The starting design is a 63-residue minibinder against a DUF7736 domain-containing protein from Streptomyces.

Target sequence: MTTRLFPLADVLSVTTRWTLTTNPSIAMEAVCAVLGHMTGQSVYLHQAPDIADACVPELIEQHPFLADLVLPDDRSDAVVMAWLAKAERVHGTEIEVTPINDWRYRDPIEDAADMAGVERVWVVRPDER

Starting design: MRFFIFYIARLKHKETGKLEALLFEDVFDDEDEVDYFRQVAIDFAEEEGFEVLSINPYSFLPN

Backbone model:
């Protein structure tokens, strides 16, 4: 319902699955923020691949030009950054993203259990070592 | 170098055969984090009576 502006680089990181943010340290947080806005739920790292797959068609429906923005075969930093800069020059550095209607909540523990093919998942936290 | 990955350790209980898993999600900037999680999984399995079947990395945003 509520439309938000996101950096085009963050949205392209979702659609291409390549680190395109200016700070790779926050790239996953940026991706999960786009996905969280689109789904209306907190998106965890293990959920991101499947949720992104569900969100990409909607992003392309909202902005058809995203379907034409495919990474070059040469994935060197210089080539990729030039590609991104060109995309930003043509389409702007920001893009409006609207949430998906009727998104069905995906429980992060249930998703993890399904991924692992098990009934119970234990979460290991780095801060509790 | 930072990696945006998560790990799943699949476990099988030695007595019951039940399948369970450990999930580790963090932002890694050092390859030693894999060794840390492997040791956590081994310690958990030994303490709880599990066999570690596999430890698999998964990546969303490879660099």
């Amino acid at each position: 319902m509520t439309t938000r502006l996101f950096p085009l680089a963050d949205v392209l990181s979702v659609t291409t699955r390549w680190t395109l943010t200016t700070n790779p340290s926050i790239a996953m947080e940026a991706v999960c923020a786009v996905l969280g806005h689109m789904t209306g739920q907190s998106v965890y790292l293990h959920q991101a691949p499947d949720i992104a797959d569900a969100c990409v068609p909607e992003l392309i429906e909202q902005h058809p030009f995203l379907a034409d923005l495919v990474l070059p075969d040469d994935r060197s930093d210089a080539v990729v950054m030039a590609w991104l800069a060109k995309a930003e020059r043509v389409h702007g550095t920001e893009i409006e993203v609207t949430p998906i209607n009727d998104w069905r909540y995906r429980d992060p523990i249930e998703d993890a259990a399904d991924m692992a093919g098990v009934e119970r998942v234990w979460v290991v936290r780095p801060d509790e070592r | 170098m930072r990696f945006f990955i998560f790990y799943i350790a699949r476990l099988k209980h030695k007595e019951t055969g039940k399948l369970e898993a450990l999930l580790f999600e963090d932002v890694f900037d050092d390859e030693d984090e894999v060794d840390y999680f492997r040791q956590v999984a081994i310690d958990f399995a030994e303490e709880e009576g599990f066999e570690v079947l596999s430890i698999n990395p998964y990546s969303f945003l490879p660099n």

The binder's second strand pairs with the target strand running from R120 to V124, with backbone hydrogen bonds from binder A21 and L23. Its first strand lies against target L45, H46, M115 and A116, and its first helix helps cover target W122 and V124. The C-terminal loop reaches target R17, W18 and T19, setting binder F60 among target M28, V31, A48, P49 and A52.

All structures and binding changes here are computed, and none has been checked by measurement. Each design is built on and compared with the best so far, the incumbent.

## Design 1: L22T

Binder L22, in the second strand, rests against target W122 and V124. With threonine there, predicted binding is much weaker, and the complex cannot be modelled reliably. Threonine generally suits strands, so the likelier problem is that it is too short and polar to cover these hydrophobic neighbours.

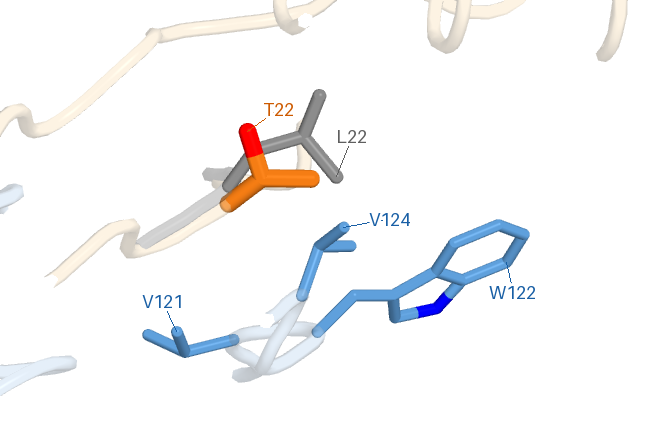
L22T beside target V121, W122 and V124, with the old side chain in gray, the new one in orange and target residues in blue. These views use one predicted model apiece and draw its polar contacts as dashes; the text goes by what most predictions agree on, which may be fewer bonds.

## Design 2: I8S

This mutation replaces binder I8, which touches target M115 from the first strand. Computed binding goes down sharply, leaving no dependable placement for the binder. A small hydroxyl side chain probably cannot supply the nonpolar surface that methionine favors, and it may also loosen the binder's own fold.

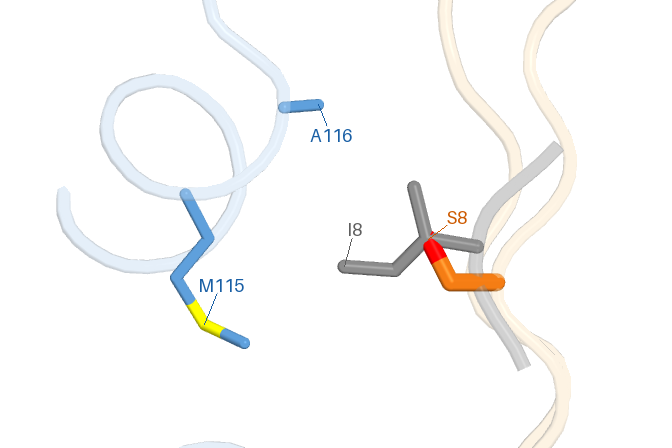
I8S with target M115 and A116.

## Design 3: L61N

Binder L61, in the C-terminal loop, contacts target R17, W18, A27 and M28. Asparagine makes predicted binding much stronger, and this design becomes the incumbent.

N61 keeps the W18 contact and hydrogen-bonds to target T19, including its backbone. The binder's N-terminus also shifts: F3 now meets target T19, P24 and M28, while F4 leaves A27 and M28, and F6 leaves L45. The amide plausibly satisfies polar groups that leucine could not, and the rearrangement may add to the gain.

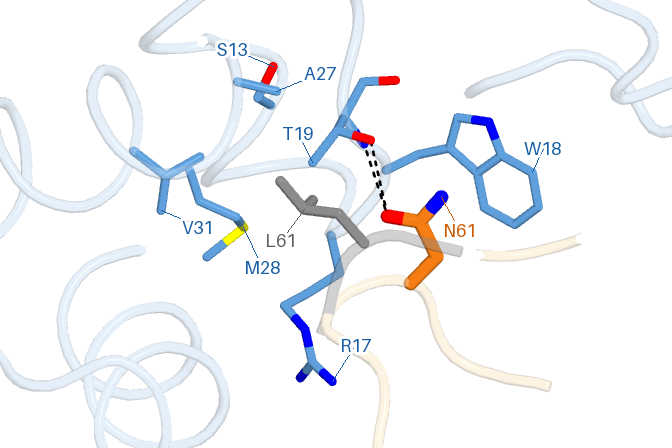
L61N among target R17, W18, T19, A27 and M28.

## Design 4: F60W/P62E

Binder F60 sits among target T19, M28, V31, A48, P49 and A52 and hydrogen-bonds to R17 through its backbone. Binder P62 touches the same arginine. Changing both weakens predicted binding, so the incumbent stays.

W60 retains the pocket contacts and adds target W18, but trades the R17 hydrogen bond for one to the backbone of target S13. E62 finds no stable partner. The larger ring may displace the loop, though the two effects cannot be separated here.

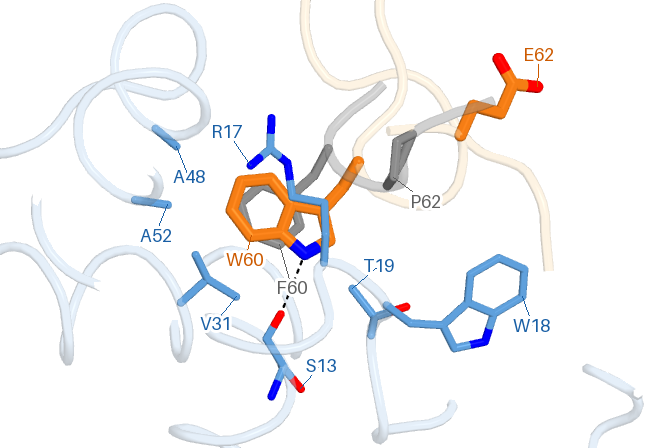
F60W/P62E near target S13, R17, W18, T19, V31, A48 and A52.

## Design 5: L23M

Binder L23 touches target H46, A112 and V123, while its backbone pairs with W122 and V124. Methionine leaves computed binding about the same and is not kept. It loses V123 but preserves the other contacts and the pairing, suggesting that a similarly sized hydrophobic residue will serve.

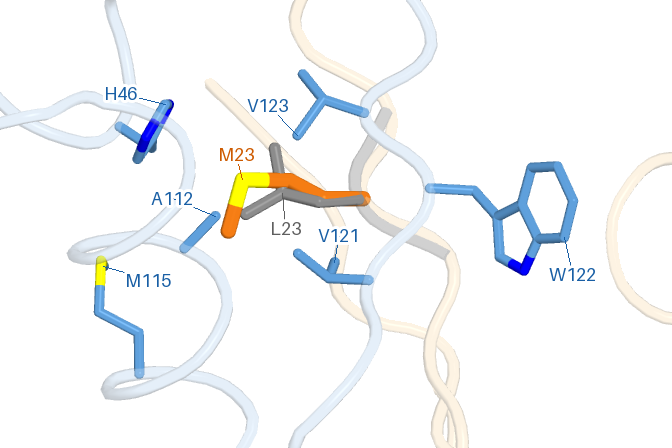
L23M with target H46, A112, W122 and V123.

## Design 6: D26H

Binder D26, at the end of the second strand, lies against target P126. Predicted binding hardly moves with histidine, and the incumbent stands. H26 keeps that contact and adds a hydrogen bond to target D127, which may be worth little at an edge where water can compete.

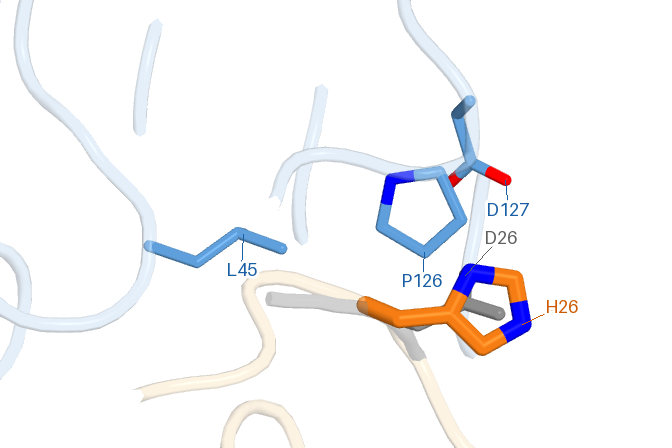
D26H beside target P126 and D127.

## Design 7: A21L/N61D

Binder A21 contacts target V118 and V121 within the strand pairing, and binder N61 touches target W18 and hydrogen-bonds to T19. Computed binding goes down a long way, and both mutations are dropped.

L21 holds the pairing but swaps target V118 for A116, while binder I8 loses M115 and A116, as though crowded out. D61 loses the T19 hydrogen bonds, perhaps because aspartate lacks asparagine's amide donor. Either change could account for the decline.

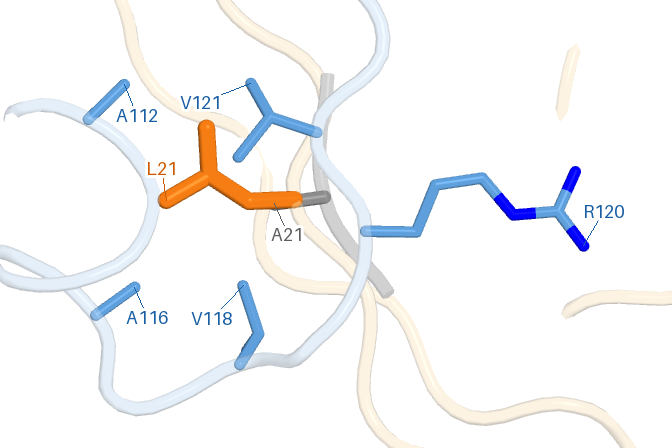
A21L with target A112, A116, V118, R120 and V121.

## Design 8: L23K/E25H

Binder L23 contacts target H46, A112 and V123. Binder E25 touches target Y44, L45, H46, V123 and R125, and hydrogen-bonds to H46 and to the backbone of L45 and H46. The double mutant has far weaker predicted binding and is set aside.

Both positions still pair with the target strand, but K23 retains only H46 among its side-chain contacts, and H25 only R125. Likely costs are a charge in a hydrophobic site and the loss of glutamate's hydrogen bonds, in unknown proportion.

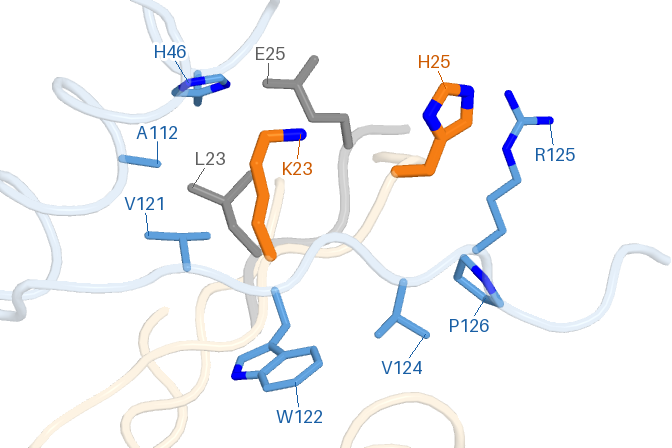
L23K/E25H near target H46, A112, W122, V124 and R125.

## Design 9: F6T/L19H

Binder F6 lies against target H46 and M115, whereas binder L19 only grazes target V118 and E119. A large fall in computed binding follows, so the incumbent remains.

T6 reaches H46 alone, H19 stays peripheral, and binder F3 loses target T19, P24 and M28. Removing the aromatic cover from M115 is a plausible cause, but it is not tested separately.

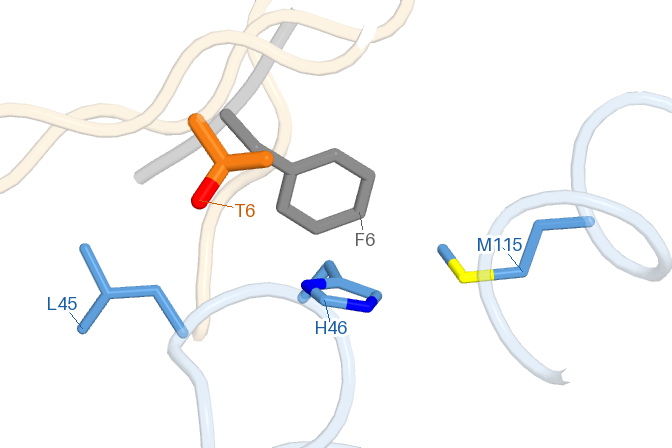
F6T with target L45, H46 and M115.

## Design 10: I5V/E25S

Binder I5, in the first strand, touches target M28, L45 and P49, and binder E25 hydrogen-bonds at target L45 and H46. Predicted binding is weaker with both shortened, and neither mutation carries forward.

V5 keeps only M28, and S25 merely brushes L45, H46 and V124. Each keeps some of the original chemistry, nonpolar or polar, but apparently lacks the reach.

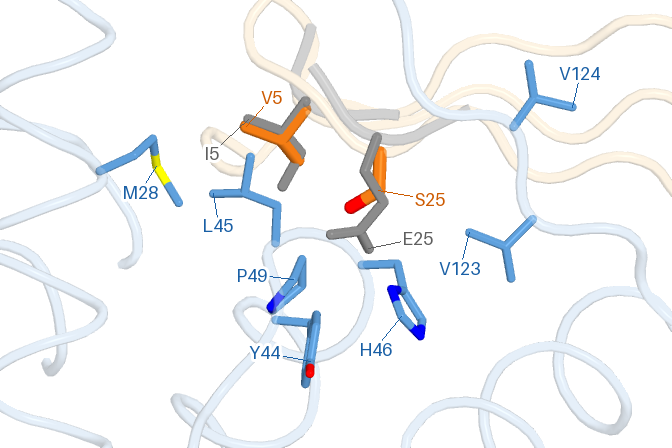
I5V/E25S among target M28, Y44, L45, H46, P49 and V123.

## Design 11: I8A

In the incumbent, binder I8 contacts both target M115 and A116. Alanine sends computed binding steeply down, and no trustworthy arrangement of the complex emerges. Since alanine fares like serine without having a hydroxyl, lost hydrophobic bulk is the better explanation for both.

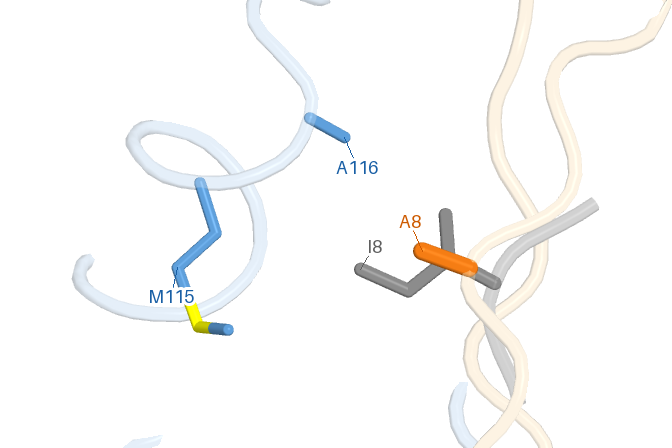
I8A with target M115 and A116.

## Design 12: R10Q

Binder R10, in the first strand, touches target A116 and hydrogen-bonds to the backbone of M115 and A116. There is no clear change in predicted binding, and arginine is retained. Q10 keeps only the hydrogen bond to A116, which suggests that a neutral donor is enough here.

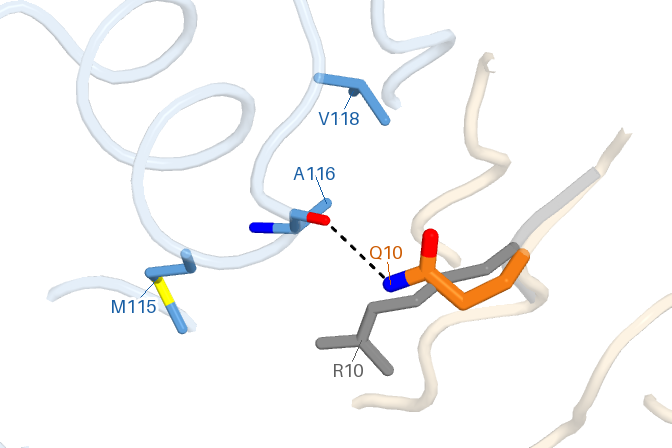
R10Q near target M115, A116 and V118.

## Design 13: D26V

Valine replaces binder D26, whose one contact is target P126. Computed binding stays roughly level, as does the choice of incumbent. V26 has no lasting contact with the target, while farther away binder M1 gains backbone hydrogen bonds to target T19 and binder E25 loses some contact with H46. Position 26 seems to contribute little.

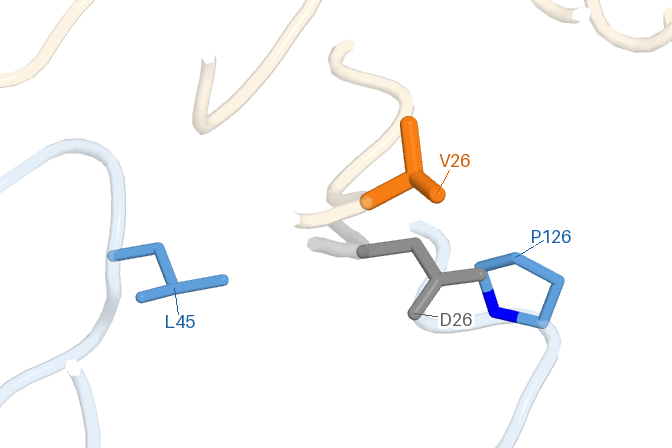
D26V with target L45 and P126.

## Design 14: E25R/Y36P

Binder E25 hydrogen-bonds at target L45 and H46 and pairs with V124, while binder Y36, in the first helix, just skims target R129. Together the mutations bring computed binding down, and they are discarded.

R25 still touches target Y44, L45 and H46, but loses the hydrogen bonds and brings a positive charge close to target R125. P36 has no persistent target contact and may distort its helix. Either repulsion or distortion could be responsible.

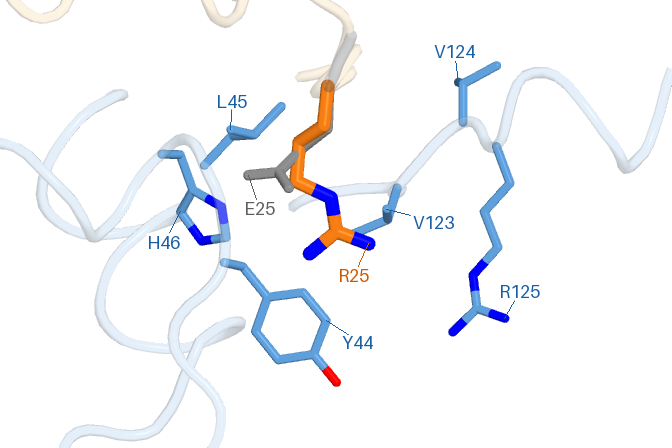
E25R among target Y44, L45, H46, V124 and R125.

## Design 15: F6G/E20H

Binder F6 covers target H46 and M115, and binder E20, in the second strand, touches target R120. Predicted binding comes out weaker, leaving the incumbent in place.

G6 no longer engages the target, whereas H20 touches both R120 and W122. Losing the phenyl ring and putting flexible glycine in a strand may both hurt. The contacts do not clearly explain why this pair loses less than F6T/L19H.

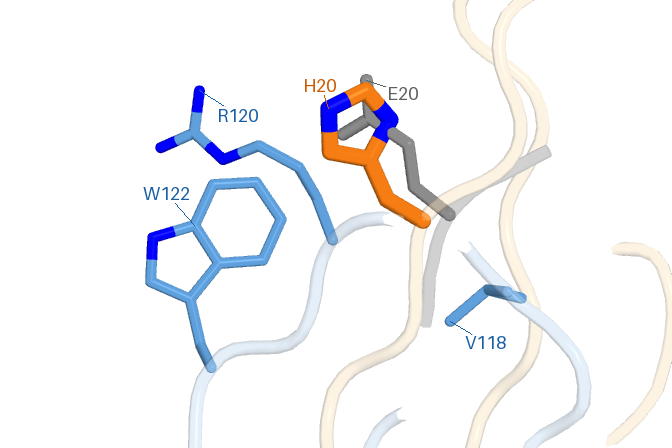
E20H with target V118, R120 and W122.

## Design 16: R10P/D26N

Binder R10 hydrogen-bonds to the backbone of target M115 and A116, and binder D26 touches target P126. Computed binding goes down, so this pair is not adopted.

N26 keeps its contact, but P10 makes none that lasts. Given the tolerance already seen at position 26, proline is the likelier cause: it cannot donate hydrogen bonds and tends to disrupt strands.

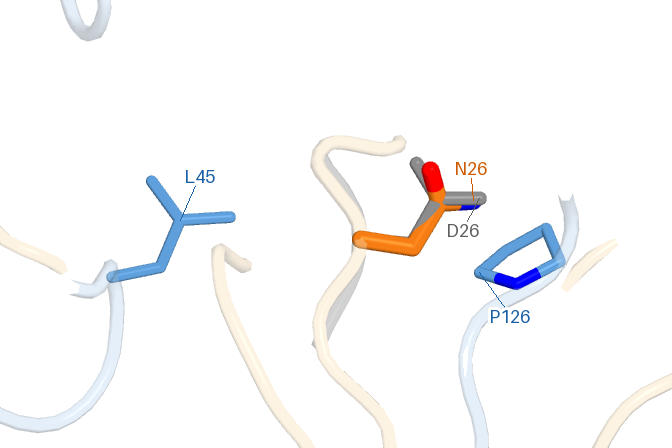
D26N with target L45 and P126.

## Design 17: D29S/P62E

Binder D29, in a loop, has only a glancing contact with target P24, and binder P62 rests against target R17. Computed binding goes up, making this design the incumbent.

S29 has no regular partner on the target. E62 keeps the R17 contact and adds a salt bridge and a backbone hydrogen bond to it, despite approaching the like charge of target D53. These bonds are a plausible source of the gain, although neither mutation is tested alone. E62 did not form them alongside W60, so they may depend on how position 60 seats the loop.

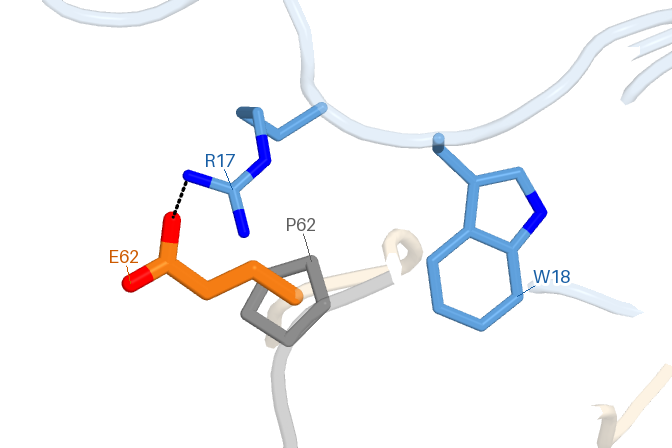
P62E beside target R17 and W18.

## Design 18: I8L

Binder I8, against target M115 and A116, becomes leucine. Predicted binding is essentially unchanged, and isoleucine stays. L8 touches only A116, so the contrast with serine and alanine points to hydrophobic bulk more than to the M115 contact itself.

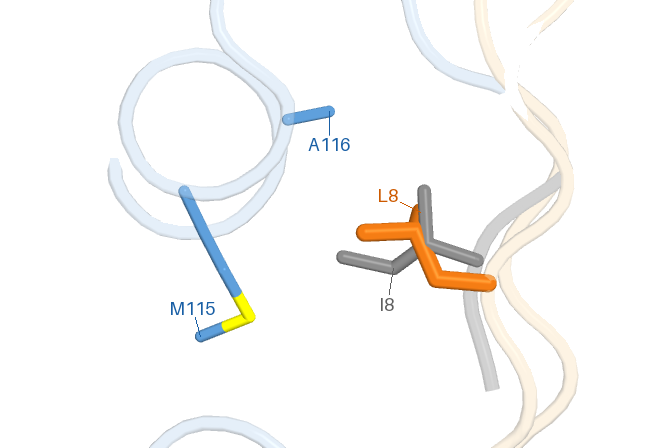
I8L with target M115 and A116.

## The resulting binder

The best design overall is D29S/L61N/P62E. Its predicted binding is much stronger than that of the starting design, and its interface is modelled with confidence.

Final sequence: MRFFIFYIARLKHKETGKLEALLFEDVFSDEDEVDYFRQVAIDFAEEEGFEVLSINPYSFNEN

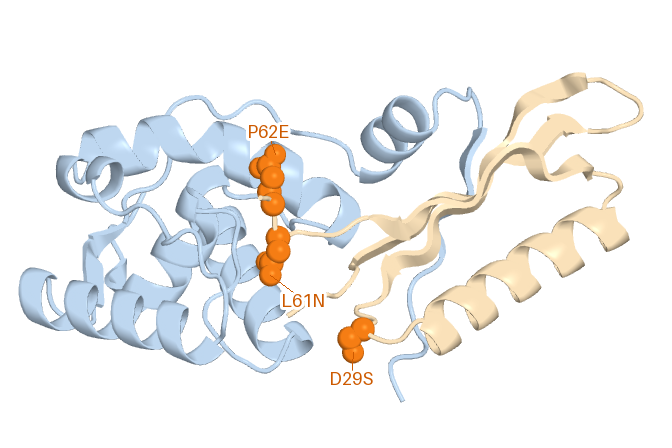
The whole final complex, with the target in pale blue, the binder in pale orange and the side chains that differ from the start as orange spheres.

## What the target wants

The predictions favor a binder strand paired with target R120, W122 and V124 through positions 21, 23 and 25, supported by hydrophobic side chains. The clearest requirements are at binder position 22, where leucine covers target W122, and position 8, where isoleucine or leucine sits near target M115 and A116. Position 23 accepts leucine or methionine.

Evidence from paired mutations is less certain, but it favors keeping binder I5, F6, A21 and F60, along with E25 for its hydrogen bonds at target L45 and H46. Binder position 10 accepts either arginine or glutamine as a donor to the target backbone, and position 26 is permissive.

The predicted gains come with polar residues facing the target loop from R17 to T19: asparagine at binder position 61 for T19 and, probably, glutamate at 62 for R17. The predictions argue against small side chains at binder positions 8 and 22. More tentatively, they discourage shrinking 5 or 6, enlarging 21 or 60, lysine at 23, replacing E25, aspartate at 61, and proline in the binder's first strand or helix.